Reading a Nanobody Interface with an Archaeal Ferredoxin

A tyrosine lies on a strand of the target, a ferredoxin from a Candidatus Woesearchaeota archaeon, with an isoleucine nearby and lysines and glutamates around them. What should a nanobody offer such a surface? Every structure here is predicted, and every outcome is computed from the modelled interface rather than measured.

Target sequence: MGKKYKIIYDKKGCIGGTICADVAPDFWKMEGDIATLTKPSAQKNEEYEELIIDEKDLQINIEAAEGCPVYVIKIIDLETGEQIVPKPR

Starting nanobody: QVQLVETGGGLVQPGGSLKLSCAASGSSSPFDYMGWYRQAPGKQRELVATMLGDRPTISEDSVKGRFTISRDNAKNTVYLQMNSLKPEDTAVYYCNALRFDSSRGLYWGQGTQVTVSS

A model of the two together, with the target as the first chain:
Amino acid sequence: MGKKYKIIYDKKGCIGGTICADVAPDFWKMEGDIATLTKPSAQKNEEYEELIIDEKDLQINIEAAEGCPVYVIKIIDLETGEQIVPKPR
Amino acid sequence: QVQLVETGGGLVQPGGSLKLSCAASGSSSPFDYMGWYRQAPGKQRELVATMLGDRPTISEDSVKGRFTISRDNAKNTVYLQMNSLKPEDTAVYYCNALRFDSSRGLYWGQGTQVTVSS
Repeated sequence: MGKKYKIIYDKKGCIGGTICADVAPDFWKMEGDIATLTKPSAQKNEEYEELIIDEKDLQINIEAAEGCPVYVIKIIDLETGEQIVPKPR
Repeated sequence: QVQLVETGGGLVQPGGSLKLSCAASGSSSPFDYMGWYRQAPGKQRELVATMLGDRPTISEDSVKGRFTISRDNAKNTVYLQMNSLKPEDTAVYYCNALRFDSSRGLYWGQGTQVTVSS
């Protein structure tokens, strides 16, 4: 199988934007004012959500993450351990 | 300036145990996301375990129940408990960590050597 990536999401930092749900509705939805991951394999608690995705789903989630406020959604390349989104400054 | 330092490596016999530590200096705030990677000679670095918040998220990477990740927020330290060690576990072990409130990427440690040999 191809490369794997992990979406990590800080729910406490969410400011109510809808862009990720608009950009990537297969992966994100709004529950009230807070975005949440849609996939059943997502692991969630009150503070964080996370989901492992395949390479085919990477680009749409990069776009979703880049549309949201900085620091609340990050994507990690699980093979290298490097942060892909946001790009390190 | 934040630095991650791994400790607890060493030489151990097969079947033995080690507990690795990754301590942060230069930051009093807990990291949000921590991970352990390892790199054996001649191989690519591979994921061992991750932790988001206080919840371990890695059960598949520590397959067969031999490795456990945990943390101590008061010490800003993450641990890797490694049991039933095998020669194939010989590698340099690296930790990484990040906080959501920063635009910086992951911080990496310099690694600690684990050698499993008779």

Numbering runs sequentially along each chain, not by an antibody scheme. At the start, the binder's CDR loops cover the target strands carrying Ile8, Tyr48 and Lys74, while its framework meets the target loop around Gly81. All swaps are in the binder, and each design is made from the best so far, called the template.

Q: Design 1 makes Arg99Ser, Ser103Gly and Gly105Thr in CDR3. Ser103 rests on target Tyr71, while Arg99 grazes target Lys74 and Gly105 grazes target Gln83 and Pro88. How does it compare with the start?

A: It ranks far lower. The Gly103 backbone hydrogen-bonds to target Lys74, but binder Ser102 loses its equivalent bond and binder Leu106 leaves target Ile76. No single swap can be blamed.

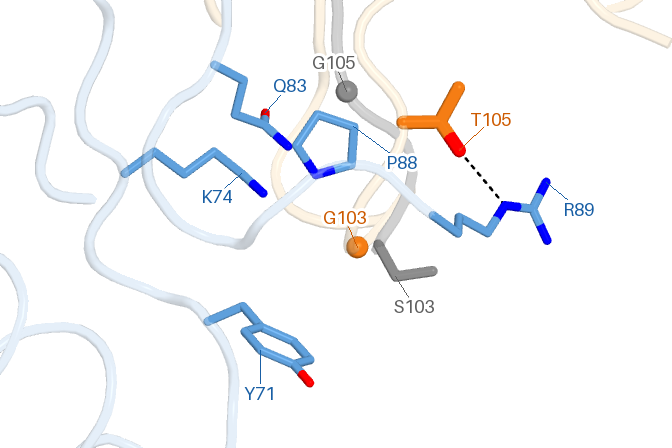
Ser103Gly and Gly105Thr near target Tyr71, Lys74 and Gln83, with old side chains gray, new ones orange and target residues blue. Throughout, dashed lines are the polar contacts of just the one model drawn; the discussion ignores those that don't recur across predictions.

Q: Binder Asp32 hydrogen-bonds to target Tyr48, and binder Leu52 lies against target Ile8, Tyr48 and Glu50. What do Asp32Trp and Leu52His do in design 2?

A: Computed binding goes down sharply, and the nanobody cannot be placed reliably. Added bulk at 32 or polarity at 52 may disturb the fit around the tyrosine.

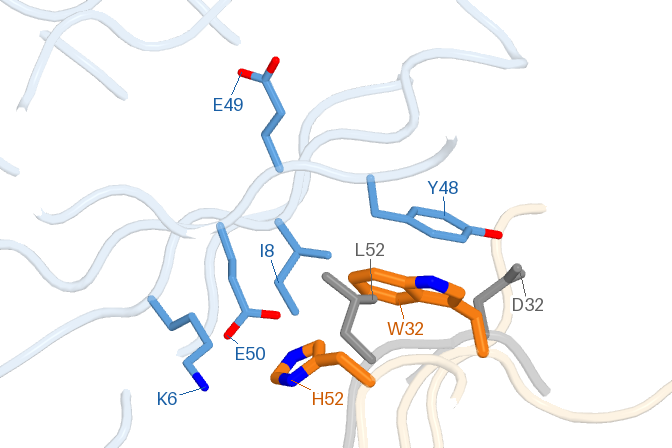
Leu52His and Asp32Trp with target Ile8, Tyr48 and Glu50.

Q: Design 3 combines Leu52Lys, Thr57Arg and Leu98Glu. Both leucines touch target Ile8, Leu98 also meets target Lys74, and Thr57 skims target Lys6 and Glu50. What follows?

A: A large predicted loss, with no dependable model of the complex. Although opposite charges lie nearby, covering an isoleucine with charged groups probably costs too much, since they must shed water.

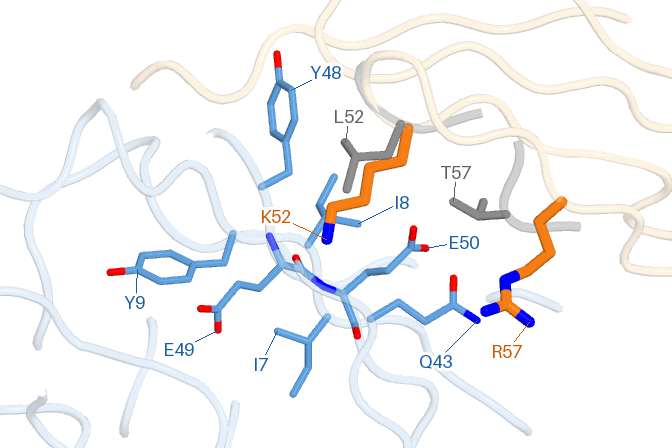
Leu52Lys and Thr57Arg, laid onto the template's pose, near target Ile8, Tyr48 and Glu50.

Q: Design 4 makes only Arg99His, where the arginine brushes target Lys74. Where does it rank?

A: Higher, and it becomes the template. His99 makes equally little contact, but the backbone of neighbouring Phe100 gains a hydrogen bond to target Lys74, while binder Leu106 leaves target Ile76. The benefit may come indirectly, through the loop's shape.

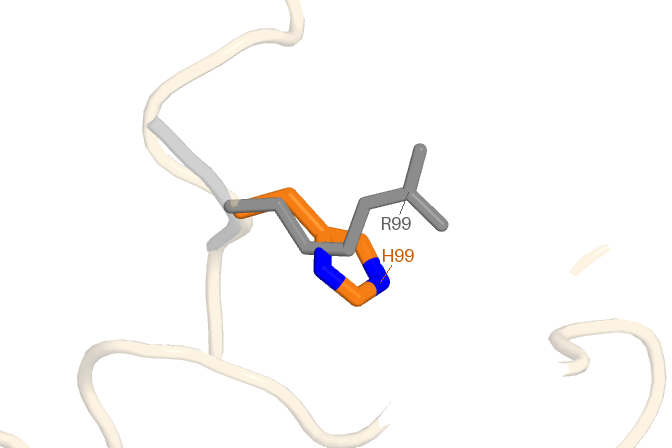
Arg99His, with no target residue close enough to draw.

Q: Binder Gly53 lightly touches target Tyr48, and binder Asn96 hydrogen-bonds to the backbone of target Gly81. How does design 5 fare with Gly53Asp and Asn96Ser?

A: It falls far below the template, and its placement is uncertain. Aspartate may crowd the tyrosine, or serine may be too short to keep the bond.

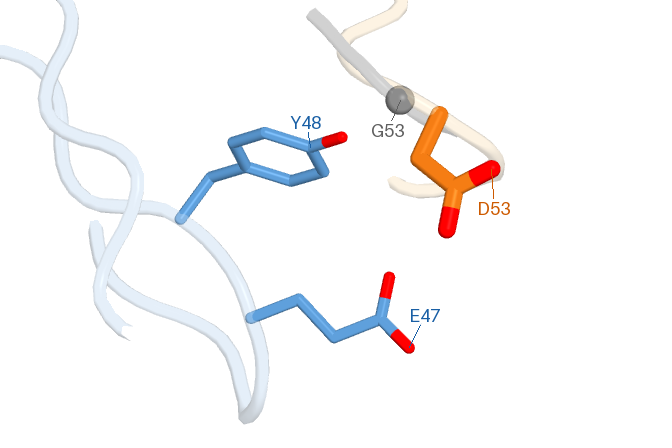
Gly53Asp beside target Glu47 and Tyr48.

Q: Design 6 carries Asp32Thr, Arg55Gln and Phe100Pro. Asp32 bonds to target Tyr48 and Arg55 to target Gln43, while Phe100 nestles among target Ile8, Tyr9, Asp10, Tyr48, Val72 and Lys74. Which way does computed binding go?

A: Steeply down, with no trustworthy arrangement of the two proteins. Proline removes a well-surrounded aromatic ring and constrains the backbone, making it a plausible cause, though the other swaps may contribute.

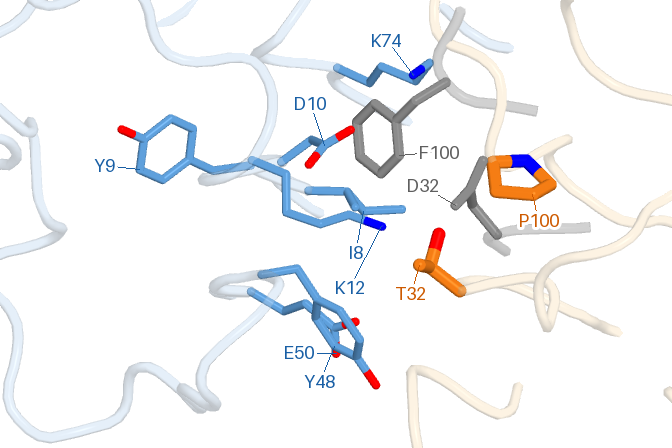
Phe100Pro and Asp32Thr with target Ile8, Asp10, Tyr48 and Lys74.

Q: Design 7 brings Leu52Tyr, Phe100Ser and Ser103Tyr. Leu52 and Phe100 share target Ile8 and Tyr48, and in this template Ser103 pairs its backbone with that of target Arg89. What happens?

A: The predicted loss is large, and the model settles on no clear complex. Aromatic rings added elsewhere apparently cannot replace the one at 100, and may bring problems of their own.

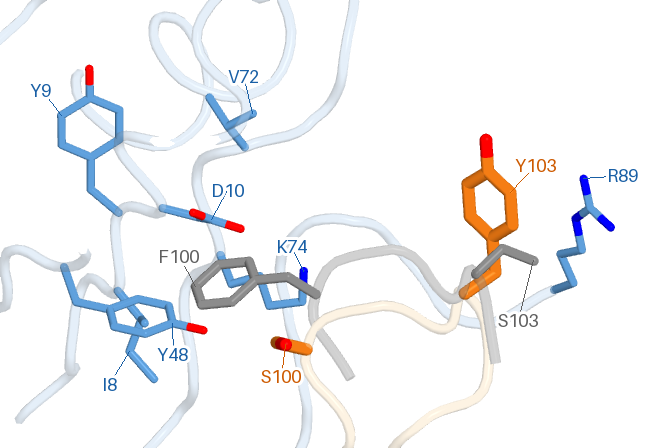
Phe100Ser and Ser103Tyr with target Ile8, Tyr48, Lys74 and Arg89.

Q: Design 8 pairs Arg55Leu with His99Arg. Arg55, in CDR2, hydrogen-bonds to target Gln43, and His99 grazes target Lys74. Higher or lower?

A: Higher, so this is the new template. Leu55 lies along target Gln43, Lys44, Asn45, Tyr48, Glu49 and Glu50. The binder's Pro56 backbone now bonds to target Gln43 and its Arg45 forms a salt bridge with target Glu82, although its Tyr37 and Phe100 lose hydrogen bonds. With Arg99 restored, Leu55 is the only difference from the start and earns the credit. Polar residues have carbon-rich stretches too, and leucine probably fits against them.

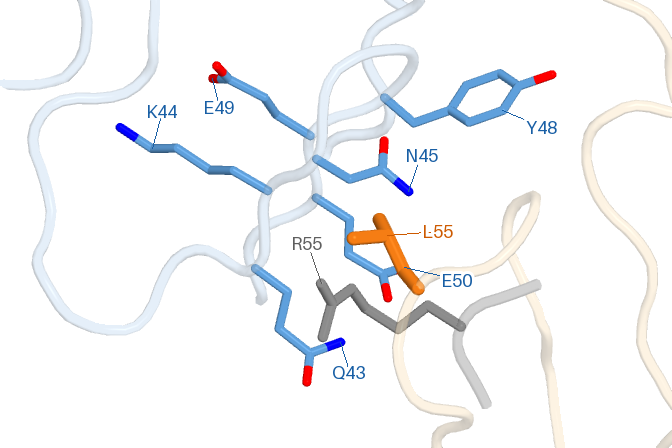
Arg55Leu with target Gln43, Lys44, Asn45, Tyr48, Glu49 and Glu50.

Q: Binder Leu52 still covers target Ile8 and Tyr48, and binder Leu106 contacts target Ile76, Glu82 and Gln83. What comes of Leu52Val and Leu106Lys in design 9?

A: It ranks much lower, and how it would dock is unclear. Shortening one leucine and giving the other's position a charge may weaken separate nonpolar contacts at once.

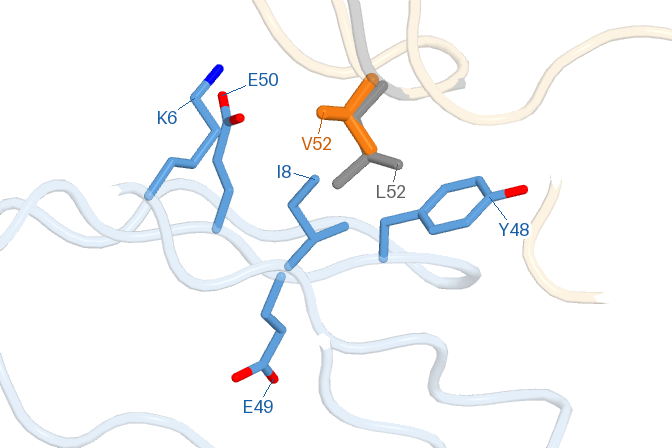
Leu52Val near target Ile8, Tyr48 and Glu50.

Q: Design 10 makes Leu55Asn, Ser102Trp and Ser103Trp. Leu55 spans the target patch from Gln43 to Glu50, Ser102 skims target Tyr71 and Lys74, and Ser103 rests on that same Tyr71. What is the result?

A: Computed binding goes down. Asn55 hydrogen-bonds to target Gln43 and Glu50, the Trp102 backbone bonds to target Lys74, and Trp103 meets target Arg89. These seem not to repay the loss of leucine's broad contact, the Pro56 bond and the Arg45 salt bridge.

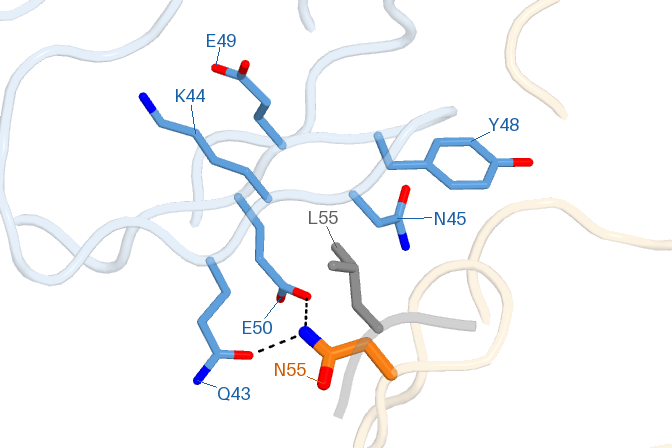
Leu55Asn with target Gln43, Tyr48 and Glu50.

Q: Binder Phe100 sits between target Ile8, Tyr48 and Lys74, and binder Leu106 reaches target Ile76, Glu82 and Gln83. Where do Phe100Asn and Leu106Tyr put design 11?

A: Far below the template. Asn100 hydrogen-bonds to target Asp10 and Tyr106 to the backbone of target Gly81, but the phenylalanine's contacts are gone, as is the binder's Arg45 salt bridge. The new bonds are probably poor compensation for a buried ring.

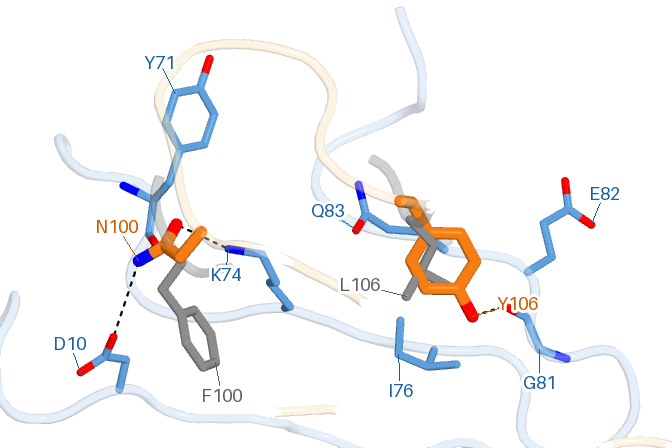
Phe100Asn and Leu106Tyr with target Asp10, Lys74, Gly81 and Gln83.

Q: Design 12 has the single swap Leu55His, replacing the leucine that lies along target Gln43, Tyr48 and their neighbours. How does it do?

A: It shows a large predicted loss. His55 touches target Gln43 and hydrogen-bonds to target Glu50, but covers less of the patch, and binder Pro56 lets go of Gln43. Like the arginine and asparagine versions, this suggests that nonpolar fit matters more here than side-chain hydrogen bonds.

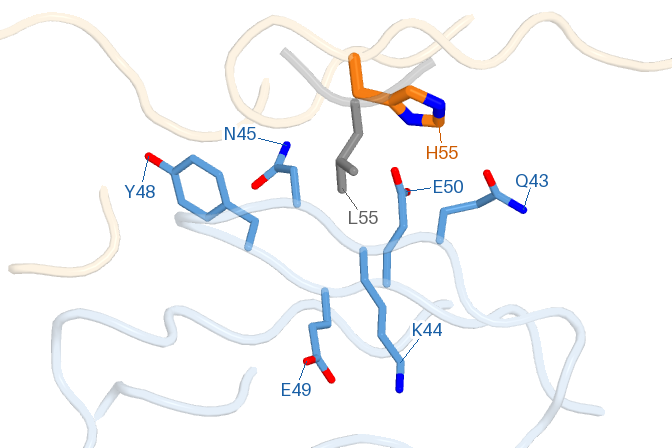
Leu55His beside target Gln43, Tyr48 and Glu50.

Q: Binder Ser103 leans on target Tyr71. What does Ser103Gly do alone, in design 13?

A: The ranking is about unchanged, and the template stays. Gly103 only brushes target Tyr71, Lys74, Gln83 and Pro86, so the serine side chain appears dispensable.

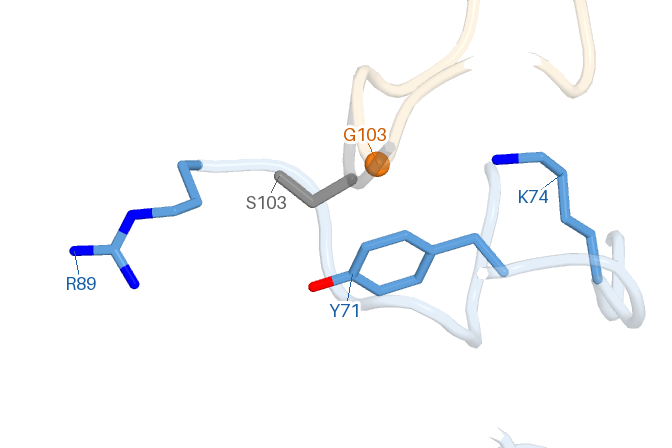
Ser103Gly with target Tyr71, Lys74 and Arg89.

Q: Design 14 combines Ser28Ile, Ser103Gly and Gly105Ser. Ser28, in CDR1, has no lasting target contact, Ser103 meets target Tyr71, and Gly105 grazes target Gln83. What follows?

A: A predicted gain, and all three swaps enter the template. Ile28 finds no steady partner and Ser105 remains marginal, but the Gly103 backbone bonds to target Lys74. Elsewhere, the binder's Arg104 backbone bonds to target Gln83, its Tyr37 meets target Glu79, and its Ile58 meets target Lys6. CDR3 may settle differently, but no one swap gets the credit: Ser103Gly alone is neutral, and the same Lys74 bond appears in low-ranking design 1.

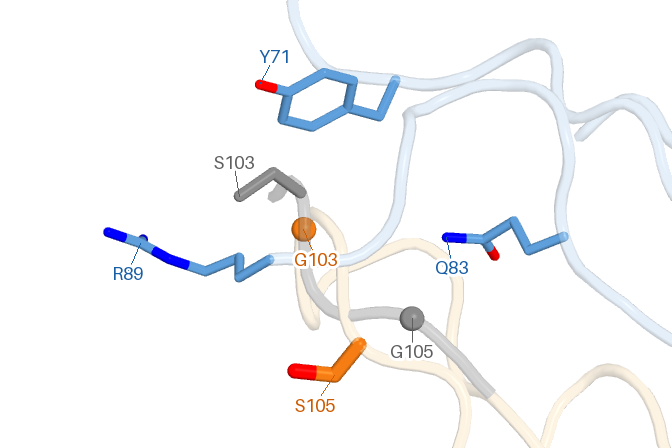
Ser103Gly and Gly105Ser near target Tyr71, Gln83 and Arg89.

Q: Design 15 makes Leu52Val by itself, where the leucine contacts target Ile8, Tyr48 and Glu50. What does computed binding do?

A: It drops a long way. Valine touches the same residues, yet binder Tyr33 loses its hydrogen bond to target Lys6, and binder Tyr37 and Leu47 lose contacts with target Glu79. The shorter, beta-branched side chain may shift how the whole nanobody sits.

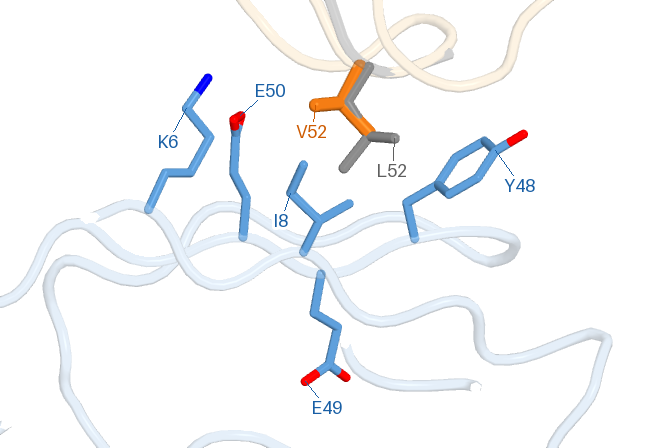
Leu52Val with target Lys6, Ile8, Tyr48 and Glu50.

Q: Design 16 carries Tyr33Asp, Arg99Tyr and Gly103Ile. Tyr33 bonds to target Lys6 and covers target Ile8, while Arg99 skims target Lys74 and the Gly103 backbone bonds to it. Where does this one land?

A: Much lower. Asp33 forms a salt bridge with target Lys6 but gives up Ile8. The Tyr99 backbone takes over the Lys74 bond, Ile103 hardly reaches target Tyr71, and binder Asp32 comes near the like-charged target Asp10. Lost nonpolar contact and new repulsion may outweigh the salt bridge.

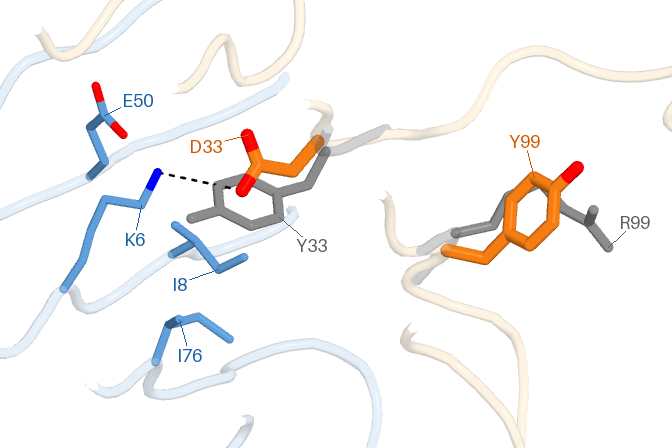
Tyr33Asp and Arg99Tyr with target Lys6, Ile8, Glu50 and Ile76.

Q: Binder Gly53 makes only glancing contact with target Tyr48. What does Gly53Tyr bring in design 17?

A: A large predicted loss. Tyr53 rests against target Tyr48 and binder Asp54 bonds to target Asn45, but binder Asp32 loses its salt bridge to target Lys12. The contacts do not readily explain so big a drop. CDR2 may need glycine's small size or backbone freedom, which would also fit design 5.

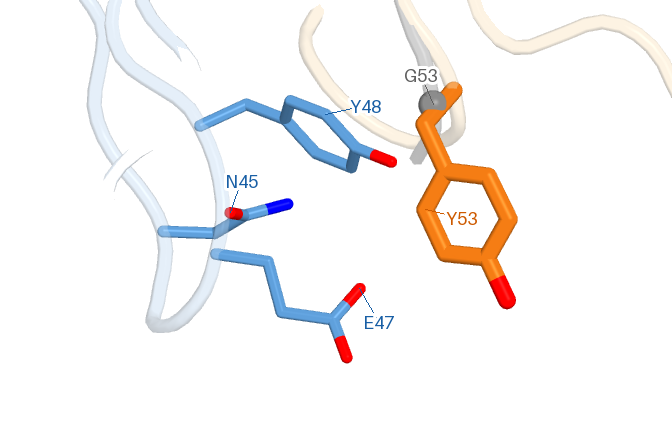
Gly53Tyr beside target Asn45, Glu47 and Tyr48.

The overall best is design 14, which carries Ser28Ile, Arg55Leu, Ser103Gly and Gly105Ser. It ranks far above the start, and its interface is predicted with confidence.

Final sequence: QVQLVETGGGLVQPGGSLKLSCAASGSISPFDYMGWYRQAPGKQRELVATMLGDLPTISEDSVKGRFTISRDNAKNTVYLQMNSLKPEDTAVYYCNALRFDSGRSLYWGQGTQVTVSS

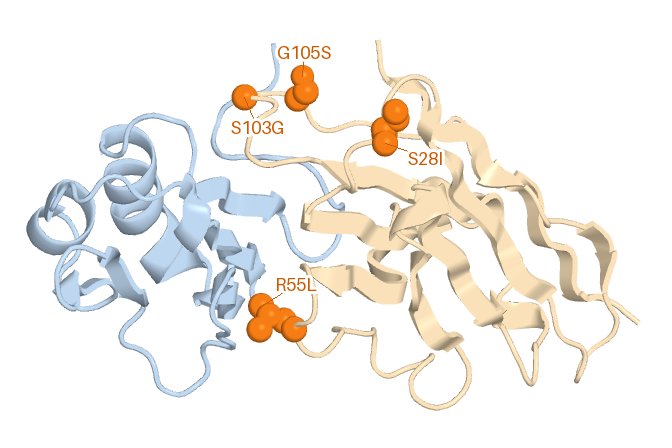
The whole final complex, with the target pale blue, the binder pale orange and side chains that differ from the start as orange spheres.

The predictions favor a nonpolar centre over target Ile8 and Tyr48, built from binder Tyr33, Leu52, Leu98 and Phe100, with Leu55 extending it toward target Gln43 and glycine kept at 53. The evidence is most direct for positions 52, 53 and 55, since the others change only in combinations. Around this centre, the best model pairs binder Asp32 with target Lys12 and Tyr48, and binder Arg45 with target Glu82. It also has small residues at binder 103 and 105, in a loop whose backbone bonds to target Lys74 and Gln83.

The predictions argue against putting charges in the centre, shortening binder Leu52, enlarging Gly53, or trading the broad contacts of Leu55 and Phe100 for side-chain hydrogen bonds. Though this target surface is rich in charges, modelled binding is best when well-fitted nonpolar side chains hold the middle and polar contacts line the rim.